# Replacements in an antibody Fv against an OsmC family peroxiredoxin

The target is an OsmC family peroxiredoxin from a Schekmanbacteria bacterium: MEVKRRLAMKIIYNGKKEFTVNVRNHSFTVDQPVDNGGENKGPTPPEIFAASLGTCIGVYVASYCNTKGIKTEGLMFDVDWKFSEEHEKIEEISVKIFMPDESYKAREKAILRVAEHCLIHNTITGNPKIDLSINKKQEA

The starting Fv, numbered sequentially along each chain: VH: EVQLVESGGDLVKPGGSLRLSCVASGFTFSNYAMSWVRQIPEKRLEWVATITDNGDDTYYVDAVKGRFTISRDNAKNTLYLQMNSLRAEDTAIYYCTRNHKYTTGLEYWGQGTLVTVSS VL: EIVMTQTHKFMSTSVGDRVNITCKASQDIGSDLAWYQQKPGQAPKLLIYWASKLATGVPSRFSGSGSGTDFTFTISSLEPEDVAVYYCQQTEIPKTFGGGTKLEIK

A model of the two together, with the target as the first chain:
């Protein structure tokens, strides 16, 4: 019987609204604006969520364009989102793709199809299972 | 529908005190940071104070530190501004505002309550 | 304290014309800038946040651009109902507003 390898990160609470995220050899801070009780030392959780989708779309679009000889120098994405009325969830995410020139025109529909099939898009629309548990931290 | 209704503006003499109230409805009040902004004669806007969603942190413009206290009662959906040692330059329309939850913009504004400080 | 400067206190422009209102910050504020519209006898209304994002329900003729210290608010084609005072604001604590630009129709 093979045991499926789990991928993991560690998230450490630093007080107020600040967290340090450690994944492989990378480290970054998640925080909130001062208005919201944070210290503005990094992006918020919704910003990280939107960025994961935007960059995932970006990888798929860039890979397709490079394979087809469509110019990618200067390729840029604008990501925005809207919360539900009570801010209990993100209700809409918009990703705008800005191509550096007109070389994409013949393949515009294919680029959009590739964007719609990225891993994060599939994860969001696929209702992933979320398991939560509370455990006592082990002493070092 | 989000509604913010200010009250308590009045005419007072220099050195006097007032307490402003803002009753909120149409949203979960305890999920949002709130601010007071005043509009001084000749149309100038000045941010006055901000309080976090649970009330643990408060912030003030320097001109009012030590004289004004922002507070909230989440059980009553009400934001307050206690104004002590009032000065002529505190004369303004005071607006209650709801901060955006994850950005820094002032998303909704009440209609304001007038405070006049004059001899 | 970050000082926000709107150089033009008054502007007069014809219906249908493009309007550009500028705002300058005394230091780099990234994109932490909002634009508000205030019509006579009314409270300010948020139009633009994060320098360029339209708030809910704001018509697409309104836009914002810039980053760092220099910001522009644009009305692509002036409508009569757009007569108002427009304020910029740097949005971090301590928050500061520009002096406003009153827009009138010629």
């Amino acid at each position: 019987m093979e045991v499926k390898r789990r991928l993991a990160m560690k998230i450490i609470y630093n007080g107020k609204k600040e967290f340090t995220v450690n994944v492989r050899n990378h480290s970054f801070t998640v925080d909130q604006p001062v208005d919201n009780g944070g210290e503005n030392k990094g992006p918020t959780p919704p910003e990280i969520f939107a960025a994961s989708l935007g960059t995932c779309i970006g990888v798929y679009v860039a890979s397709y364009c490079n394979t087809k000889g469509i110019k990618t120098e200067g390729l840029m994405f604008d990501v925005d989102w809207k919360f539900s009325e009570e801010h209990e969830k993100i209700e809409e995410i918009s990703v705008k793709i800005f191509m550096p020139d007109e070389s994409y025109k013949a393949r515009e529909k294919a680029i959009l199809r590739v964007a719609e099939h990225c891993l994060i898009h599939n994860t969001i629309t696929g209702n992933p299972k979320i398991d939560l548990s509370i455990n006592k931290k082990q002493e070092a | 529908e989000v509604q913010l209704v200010e009250s308590g503006g009045d005419l007072v003499k220099p050195g006097g005190s007032l307490r402003l109230s803002c009753v909120a409805s149409g949203f979960t009040f305890s999920n949002y940071a709130m601010s007071w902004v005043r509009q001084i004669p000749e149309k100038r806007l000045e941010w006055v104070a901000t309080i976090t969603d649970n009330g643990d942190d408060t912030y003030y413009v320097d001109a009012v530190k030590g004289r004004f206290t922002i507070s909230r009662d989440n059980a009553k959906n009400t934001l307050y501004l206690q104004m002590n040692s009032l000065r002529a330059e505190d004369t303004a329309i005071y607006y209650c505002t709801r901060n955006h939850k994850y950005t820094t913009g002032l998303e909704y504004w009440g209609q304001g309550t007038l405070v006049t400080v004059s001899s | 304290e970050i000082v926000m400067t709107q150089t033009h206190k008054f502007m007069s422009t014809s219906v249908g014309d493009r309007v550009n209102i500028t705002c300058k910050a005394s230091q780099d504020i990234g994109s932490d800038l909002a634009w508000y519209q205030q019509k006579p006898g009314q409270a300010p209304k948020l139009l633009i946040y994060w320098a360029s994002k339209l708030a809910t329900g704001v018509p697409s003729r309104f836009s914002g651009s810039g980053s760092g210290t220099d910001f522009t608010f644009t009305i692509s084609s002036l409508e009569p109902e757009d007569v108002a005072v427009y304020y910029c604001q740097q949005t971090e604590i301590p928050k500061t507003f520009g002096g406003g630009t009153k827009l009138e129709i010629k």

Every structure and binding effect described here is a computational prediction, not a measurement.

## Step 1: VH Tyr32 to phenylalanine

Owing to phenylalanine in place of VH Tyr32, the predicted complex strengthens greatly, and this becomes the baseline. The CDR-H1 tyrosine hydrogen bonds to target His87, whereas phenylalanine, lacking the hydroxyl, rests against target Glu86 and His87. VH Arg98 also gains a salt bridge to target Glu85, and the VH Lys101 backbone bonds to target His87, so the benefit may come from seating this whole loop better.

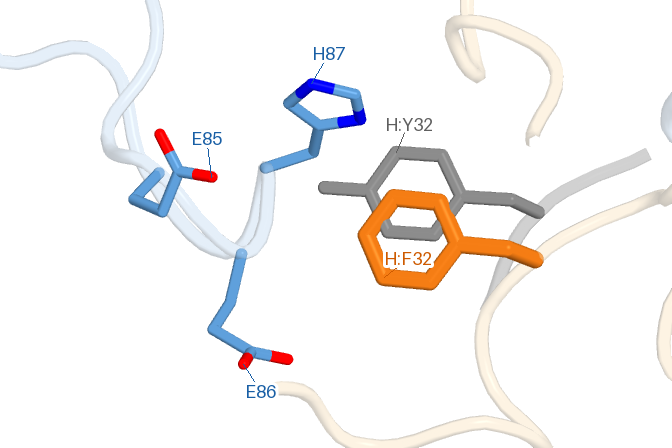
Phenylalanine (orange) in place of VH Tyr32 (gray), beside target Glu85, Glu86 and His87 (blue). These views use one predicted model apiece and draw its polar contacts as dashes; the description keeps to bonds found in a majority of the models.

## Step 2: VH Tyr102 to histidine, VL Ile93 to tyrosine

Under histidine in place of VH Tyr102 and tyrosine in place of VL Ile93, predicted affinity goes down sharply. In the baseline, the CDR-H3 tyrosine lies against target Thr44, Pro46 and Phe83, while the isoleucine grazes target Val34 and Asp35. A smaller, more polar ring may suit the proline and phenylalanine poorly, but the variant has no reliable pose, and either replacement could be responsible.

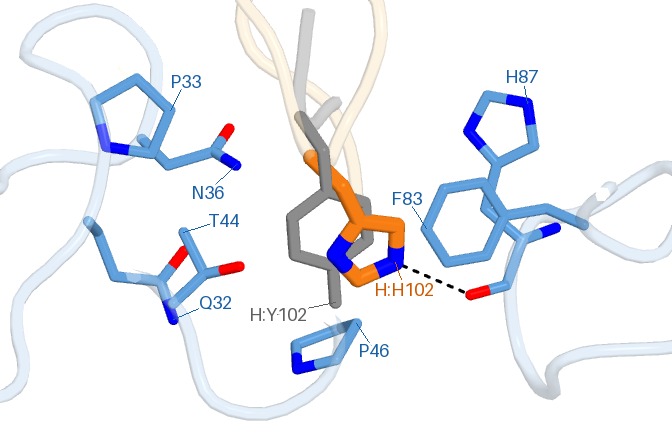
Histidine in place of VH Tyr102, with target residues including Thr44, Pro46 and Phe83.

## Step 3: VH Asn31 to tyrosine, VH Tyr59 to phenylalanine

With tyrosine in place of VH Asn31 and phenylalanine in place of VH Tyr59, computed affinity holds, and the baseline stays. VH position 31 only brushes target Glu86 either way, and both rings at VH position 59 cover target Val34.

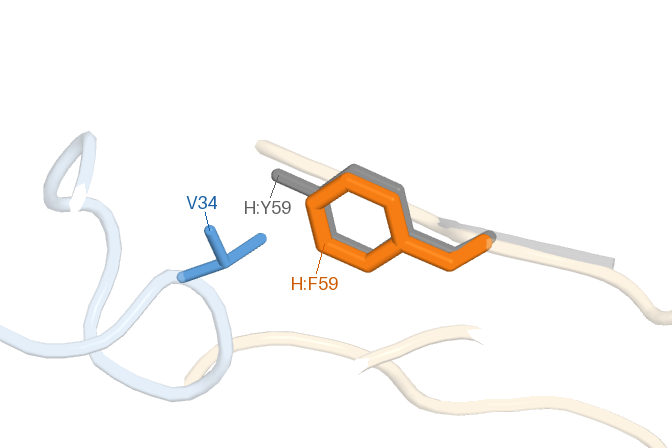
Phenylalanine in place of VH Tyr59, beside target Val34.

## Step 4: VH Asp57 to tyrosine, VH Arg98 to glutamate

Owing to tyrosine in place of VH Asp57 and glutamate in place of VH Arg98, the modelled complex weakens. Two salt bridges disappear, the aspartate's to target Lys16 and the arginine's to target Glu85. Tyrosine leans on target Lys16 and Gly37 instead, while glutamate finds no lasting partner. The new packing probably cannot make up for the lost charge pairing.

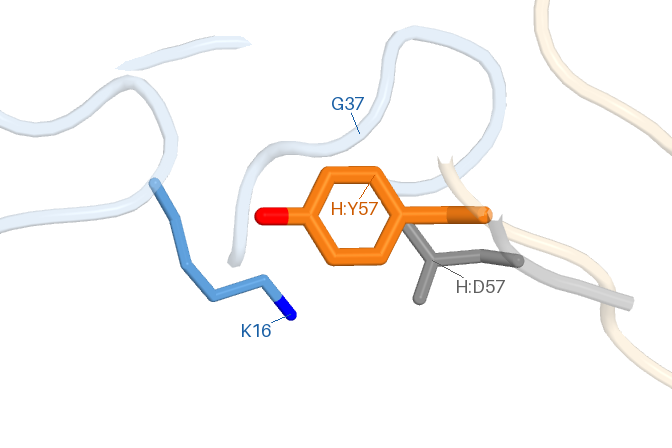
Tyrosine in place of VH Asp57, beside target Lys16 and Gly37.

## Step 5: VH Arg98 to serine

As a result of serine in place of VH Arg98, predicted affinity decreases. Short and neutral, serine cannot keep the bridge to target Glu85, and VH Thr28 and Phe32 also lose their hold on target Glu86. This single replacement suggests that the arginine helps position the acidic loop for its neighbours.

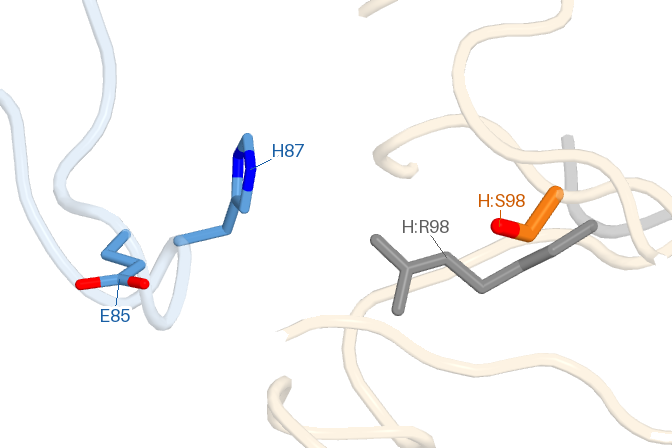
Serine in place of VH Arg98, with target Glu85 and His87.

## Step 6: VH Thr28 to serine, VL Lys95 to leucine

Under serine in place of VH Thr28 and leucine in place of VL Lys95, expected affinity goes down steeply. The baseline threonine hydrogen bonds to target Glu86 through backbone and side chain, and the CDR-L3 lysine pairs with target Asp35. Serine keeps a hydroxyl while leucine removes a charge, making leucine the likelier cause, though no dependable structure emerges to check this.

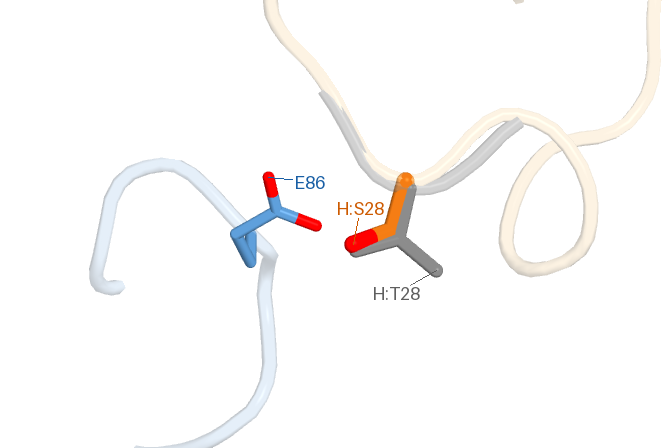
Serine in place of VH Thr28 near target Glu86, with the variant laid onto the earlier design's pose.

## Step 7: VH Gly26 to alanine, VH Phe27 to leucine

As a result of alanine in place of VH Gly26 and leucine in place of VH Phe27, computed affinity decreases. Both original residues only skim target Glu86; alanine still does, and leucine loses touch. Nearby, the VH Thr28 backbone and VH Phe32 release target Glu86, and VH Arg98 switches to it from target Glu85. The original pair may matter by shaping CDR-H1.

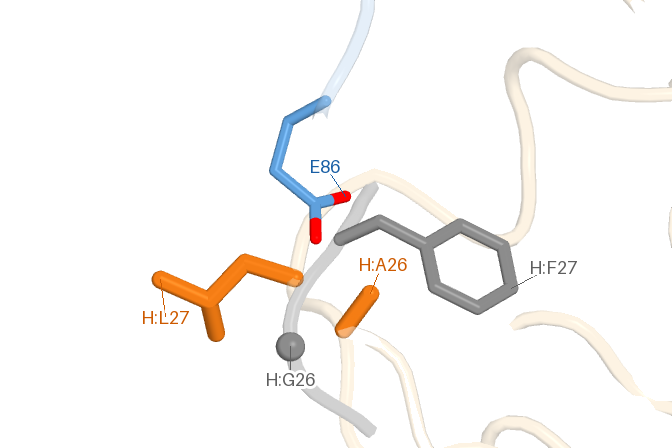
Alanine and leucine in place of VH Gly26 and Phe27 near target Glu86, with the old binder laid onto the new pose.

## Step 8: VH Tyr59 to phenylalanine

With phenylalanine in place of VH Tyr59 alone, the predicted complex stays intact as before, and the baseline is unchanged. Either CDR-H2 ring sits on the nonpolar target Val34, so the hydroxyl looks dispensable.

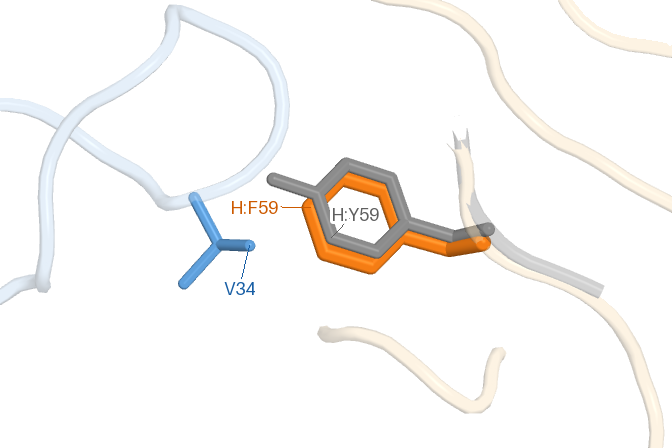
Phenylalanine in place of VH Tyr59, next to target Val34.

## Step 9: VH Lys101 to tyrosine, VH Thr104 to asparagine

Under tyrosine in place of VH Lys101 and asparagine in place of VH Thr104, modelled affinity goes down a long way. The baseline lysine lies along target His87, its backbone bonding to target Asn36 and His87, while the threonine fits against target Pro33 and Asp35. A bulky ring and a more polar amide may disrupt this CDR-H3 fit, but the variant cannot be placed with confidence.

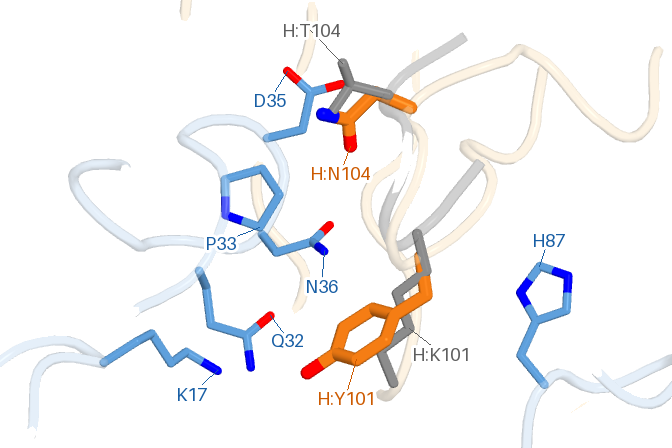
Tyrosine and asparagine in place of VH Lys101 and Thr104, with target residues including Pro33, Asp35, Asn36 and His87.

## Step 10: VH Asn99 to threonine

With threonine in place of VH Asn99, predicted affinity holds. A hydrogen bond to target Asp35 gives way to packing against the same residue, apparently an even trade. The baseline keeps asparagine.

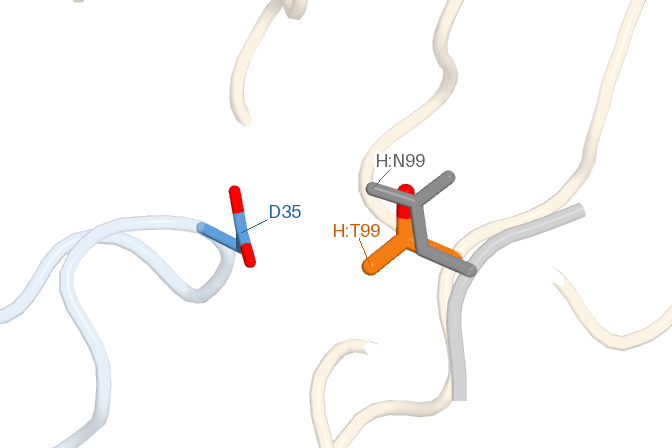
Threonine in place of VH Asn99, beside target Asp35.

## Step 11: VH Thr50 to asparagine, VH His100 to serine

Owing to asparagine in place of VH Thr50 and serine in place of VH His100, the computed complex weakens. Asparagine turns a glancing contact with target Asp35 into a hydrogen bond to its backbone. Serine, however, gives up the histidine's packing against target Phe83 and His87, and the VH Arg98 salt bridge goes too. Losing the ring plausibly outweighs the new bond.

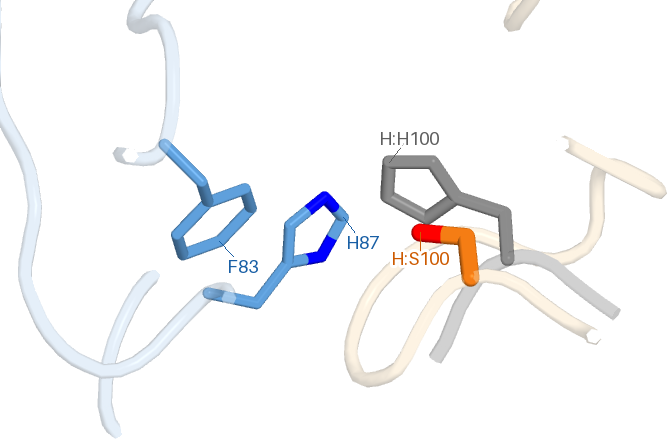
Serine in place of VH His100, with target Phe83 and His87.

## Step 12: VL Glu92 to leucine

Under leucine in place of VL Glu92, expected affinity holds steady, and the baseline stands. The glutamate grazes target Val34 and Asn40, and leucine only the latter, so this CDR-L3 position seems peripheral.

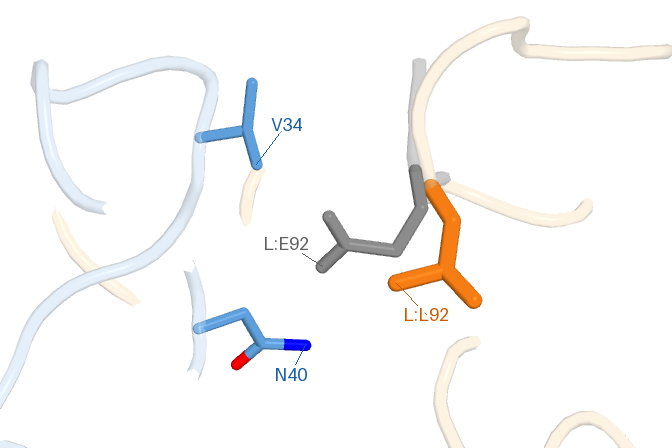
Leucine in place of VL Glu92, with target Val34 and Asn40.

## Step 13: VH Phe32 to tyrosine, VH Glu107 to glycine

With tyrosine in place of VH Phe32 and glycine in place of VH Glu107, modelled affinity holds, and neither is kept. The restored tyrosine now hydrogen bonds to target Glu86, which VH Thr28 releases, while glycine drops a faint contact with target His87. New salt bridges, VH Asp53 to target Lys17 and VH Arg98 to target Glu86, may compensate. Phenylalanine's advantage in step 1 thus seems to depend on its surroundings.

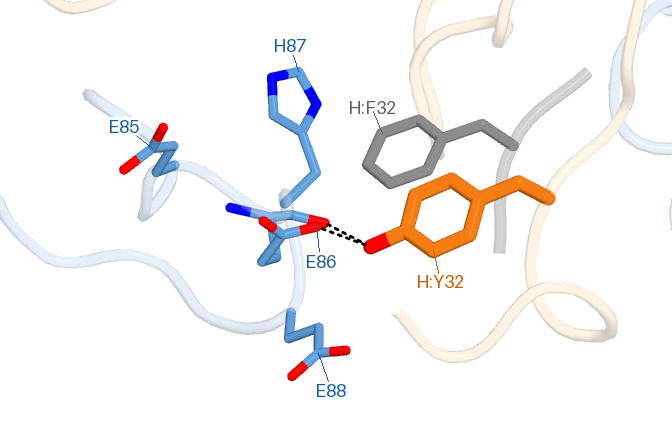
Tyrosine in place of VH Phe32, beside target Glu85 through Glu88.

## Step 14: VH Asn31 to lysine, VH Asp53 to tyrosine

Owing to lysine in place of VH Asn31 and tyrosine in place of VH Asp53, the predicted complex strengthens, and both join the baseline. The CDR-H2 aspartate has no stable partner, whereas the longer tyrosine hydrogen bonds to target Lys17. Lysine, like asparagine, hardly reaches target Glu86, though its charge may suit that acidic loop. Either could supply the gain, which comes despite VH Lys101 losing its backbone bond to target Asn36.

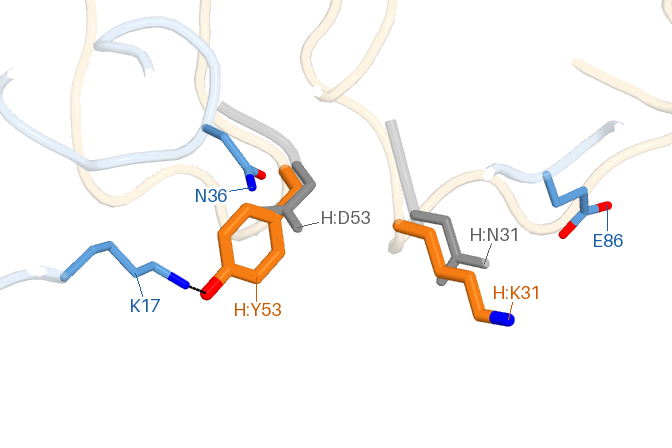
Tyrosine and lysine in place of VH Asp53 and Asn31, with target Lys17, Asn36 and Glu86.

## Step 15: VL Lys53 to serine, VL Glu92 to lysine

Under serine in place of VL Lys53 and lysine in place of VL Glu92, computed affinity goes up, and both are carried forward. In CDR-L2, a hydrogen bond to target Asp80 replaces packing and a salt bridge, while VL position 92 still just brushes target Asn40. These contacts do not explain the improvement.

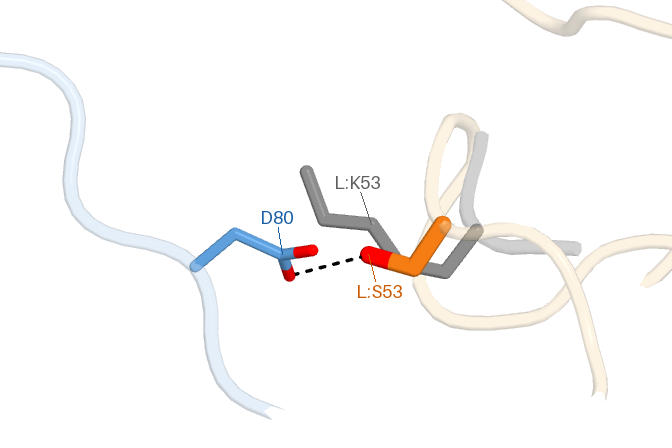
Serine in place of VL Lys53, beside target Asp80.

## Step 16: VH Phe27 to asparagine, VH Phe32 to tyrosine

As a result of asparagine in place of VH Phe27 and tyrosine in place of VH Phe32, predicted affinity decreases drastically, leaving no trustworthy pose. In the baseline, the first ring skims target Glu86 and the second presses on target Glu86 and His87. As in step 7, losing VH Phe27 may unsettle CDR-H1, and the returning hydroxyl could add to the cost.

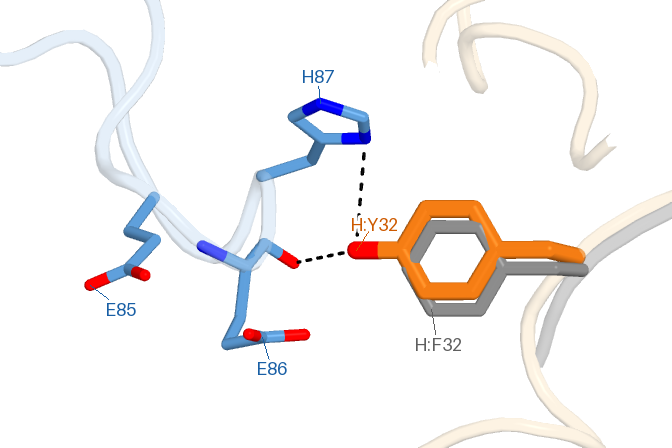
Tyrosine in place of VH Phe32, with target Glu85, Glu86 and His87.

## Step 17: VL Ser53 to glycine

With glycine in place of VL Ser53, the modelled complex stays intact as before, and the baseline keeps serine. The hydrogen bond to target Asp80 vanishes, which suggests it contributes little.

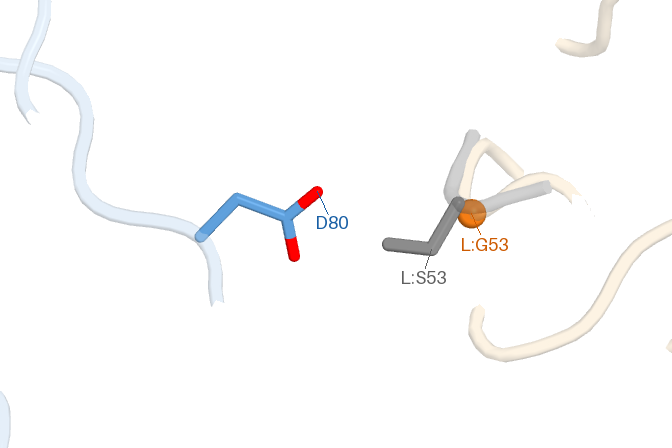
Glycine in place of VL Ser53, near target Asp80.

## The final design and what the target wants

The best design comes from step 15 and carries VH Lys31, Phe32 and Tyr53 with VL Ser53 and Lys92: VH: EVQLVESGGDLVKPGGSLRLSCVASGFTFSKFAMSWVRQIPEKRLEWVATITYNGDDTYYVDAVKGRFTISRDNAKNTLYLQMNSLRAEDTAIYYCTRNHKYTTGLEYWGQGTLVTVSS VL: EIVMTQTHKFMSTSVGDRVNITCKASQDIGSDLAWYQQKPGQAPKLLIYWASSLATGVPSRFSGSGSGTDFTFTISSLEPEDVAVYYCQQTKIPKTFGGGTKLEIK

It is predicted to bind far better than the start, with moderate confidence in the modelled interface.

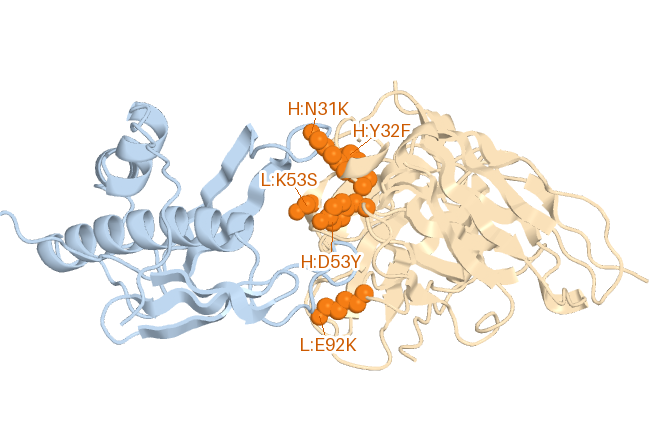
The final complex, with the target pale blue, the binder pale orange and side chains that differ from the start as orange spheres.

Around target Phe83 and Glu85 to His87, the predictions favor a nonpolar ring at VH position 32 and a long, positive side chain at VH position 98, both supported by single replacements. Paired replacements suggest keeping the rings of VH His100 and Tyr102, along with VH Lys101 and Thr104. Less directly, they also favor complementary partners for the target's other charges: VL Lys95 for target Asp35, VH Asp57 for target Lys16, and a hydrogen-bonding VH Tyr53 for target Lys17.

There is room for either aromatic ring at VH position 59, threonine at VH position 99, and some variety at VL positions 53 and 92. The predictions argue against removing the salt bridges to target Glu85, Asp35 or Lys16, shrinking the CDR-H3 rings, or disturbing VH Gly26 and Phe27, however little those two touch the target.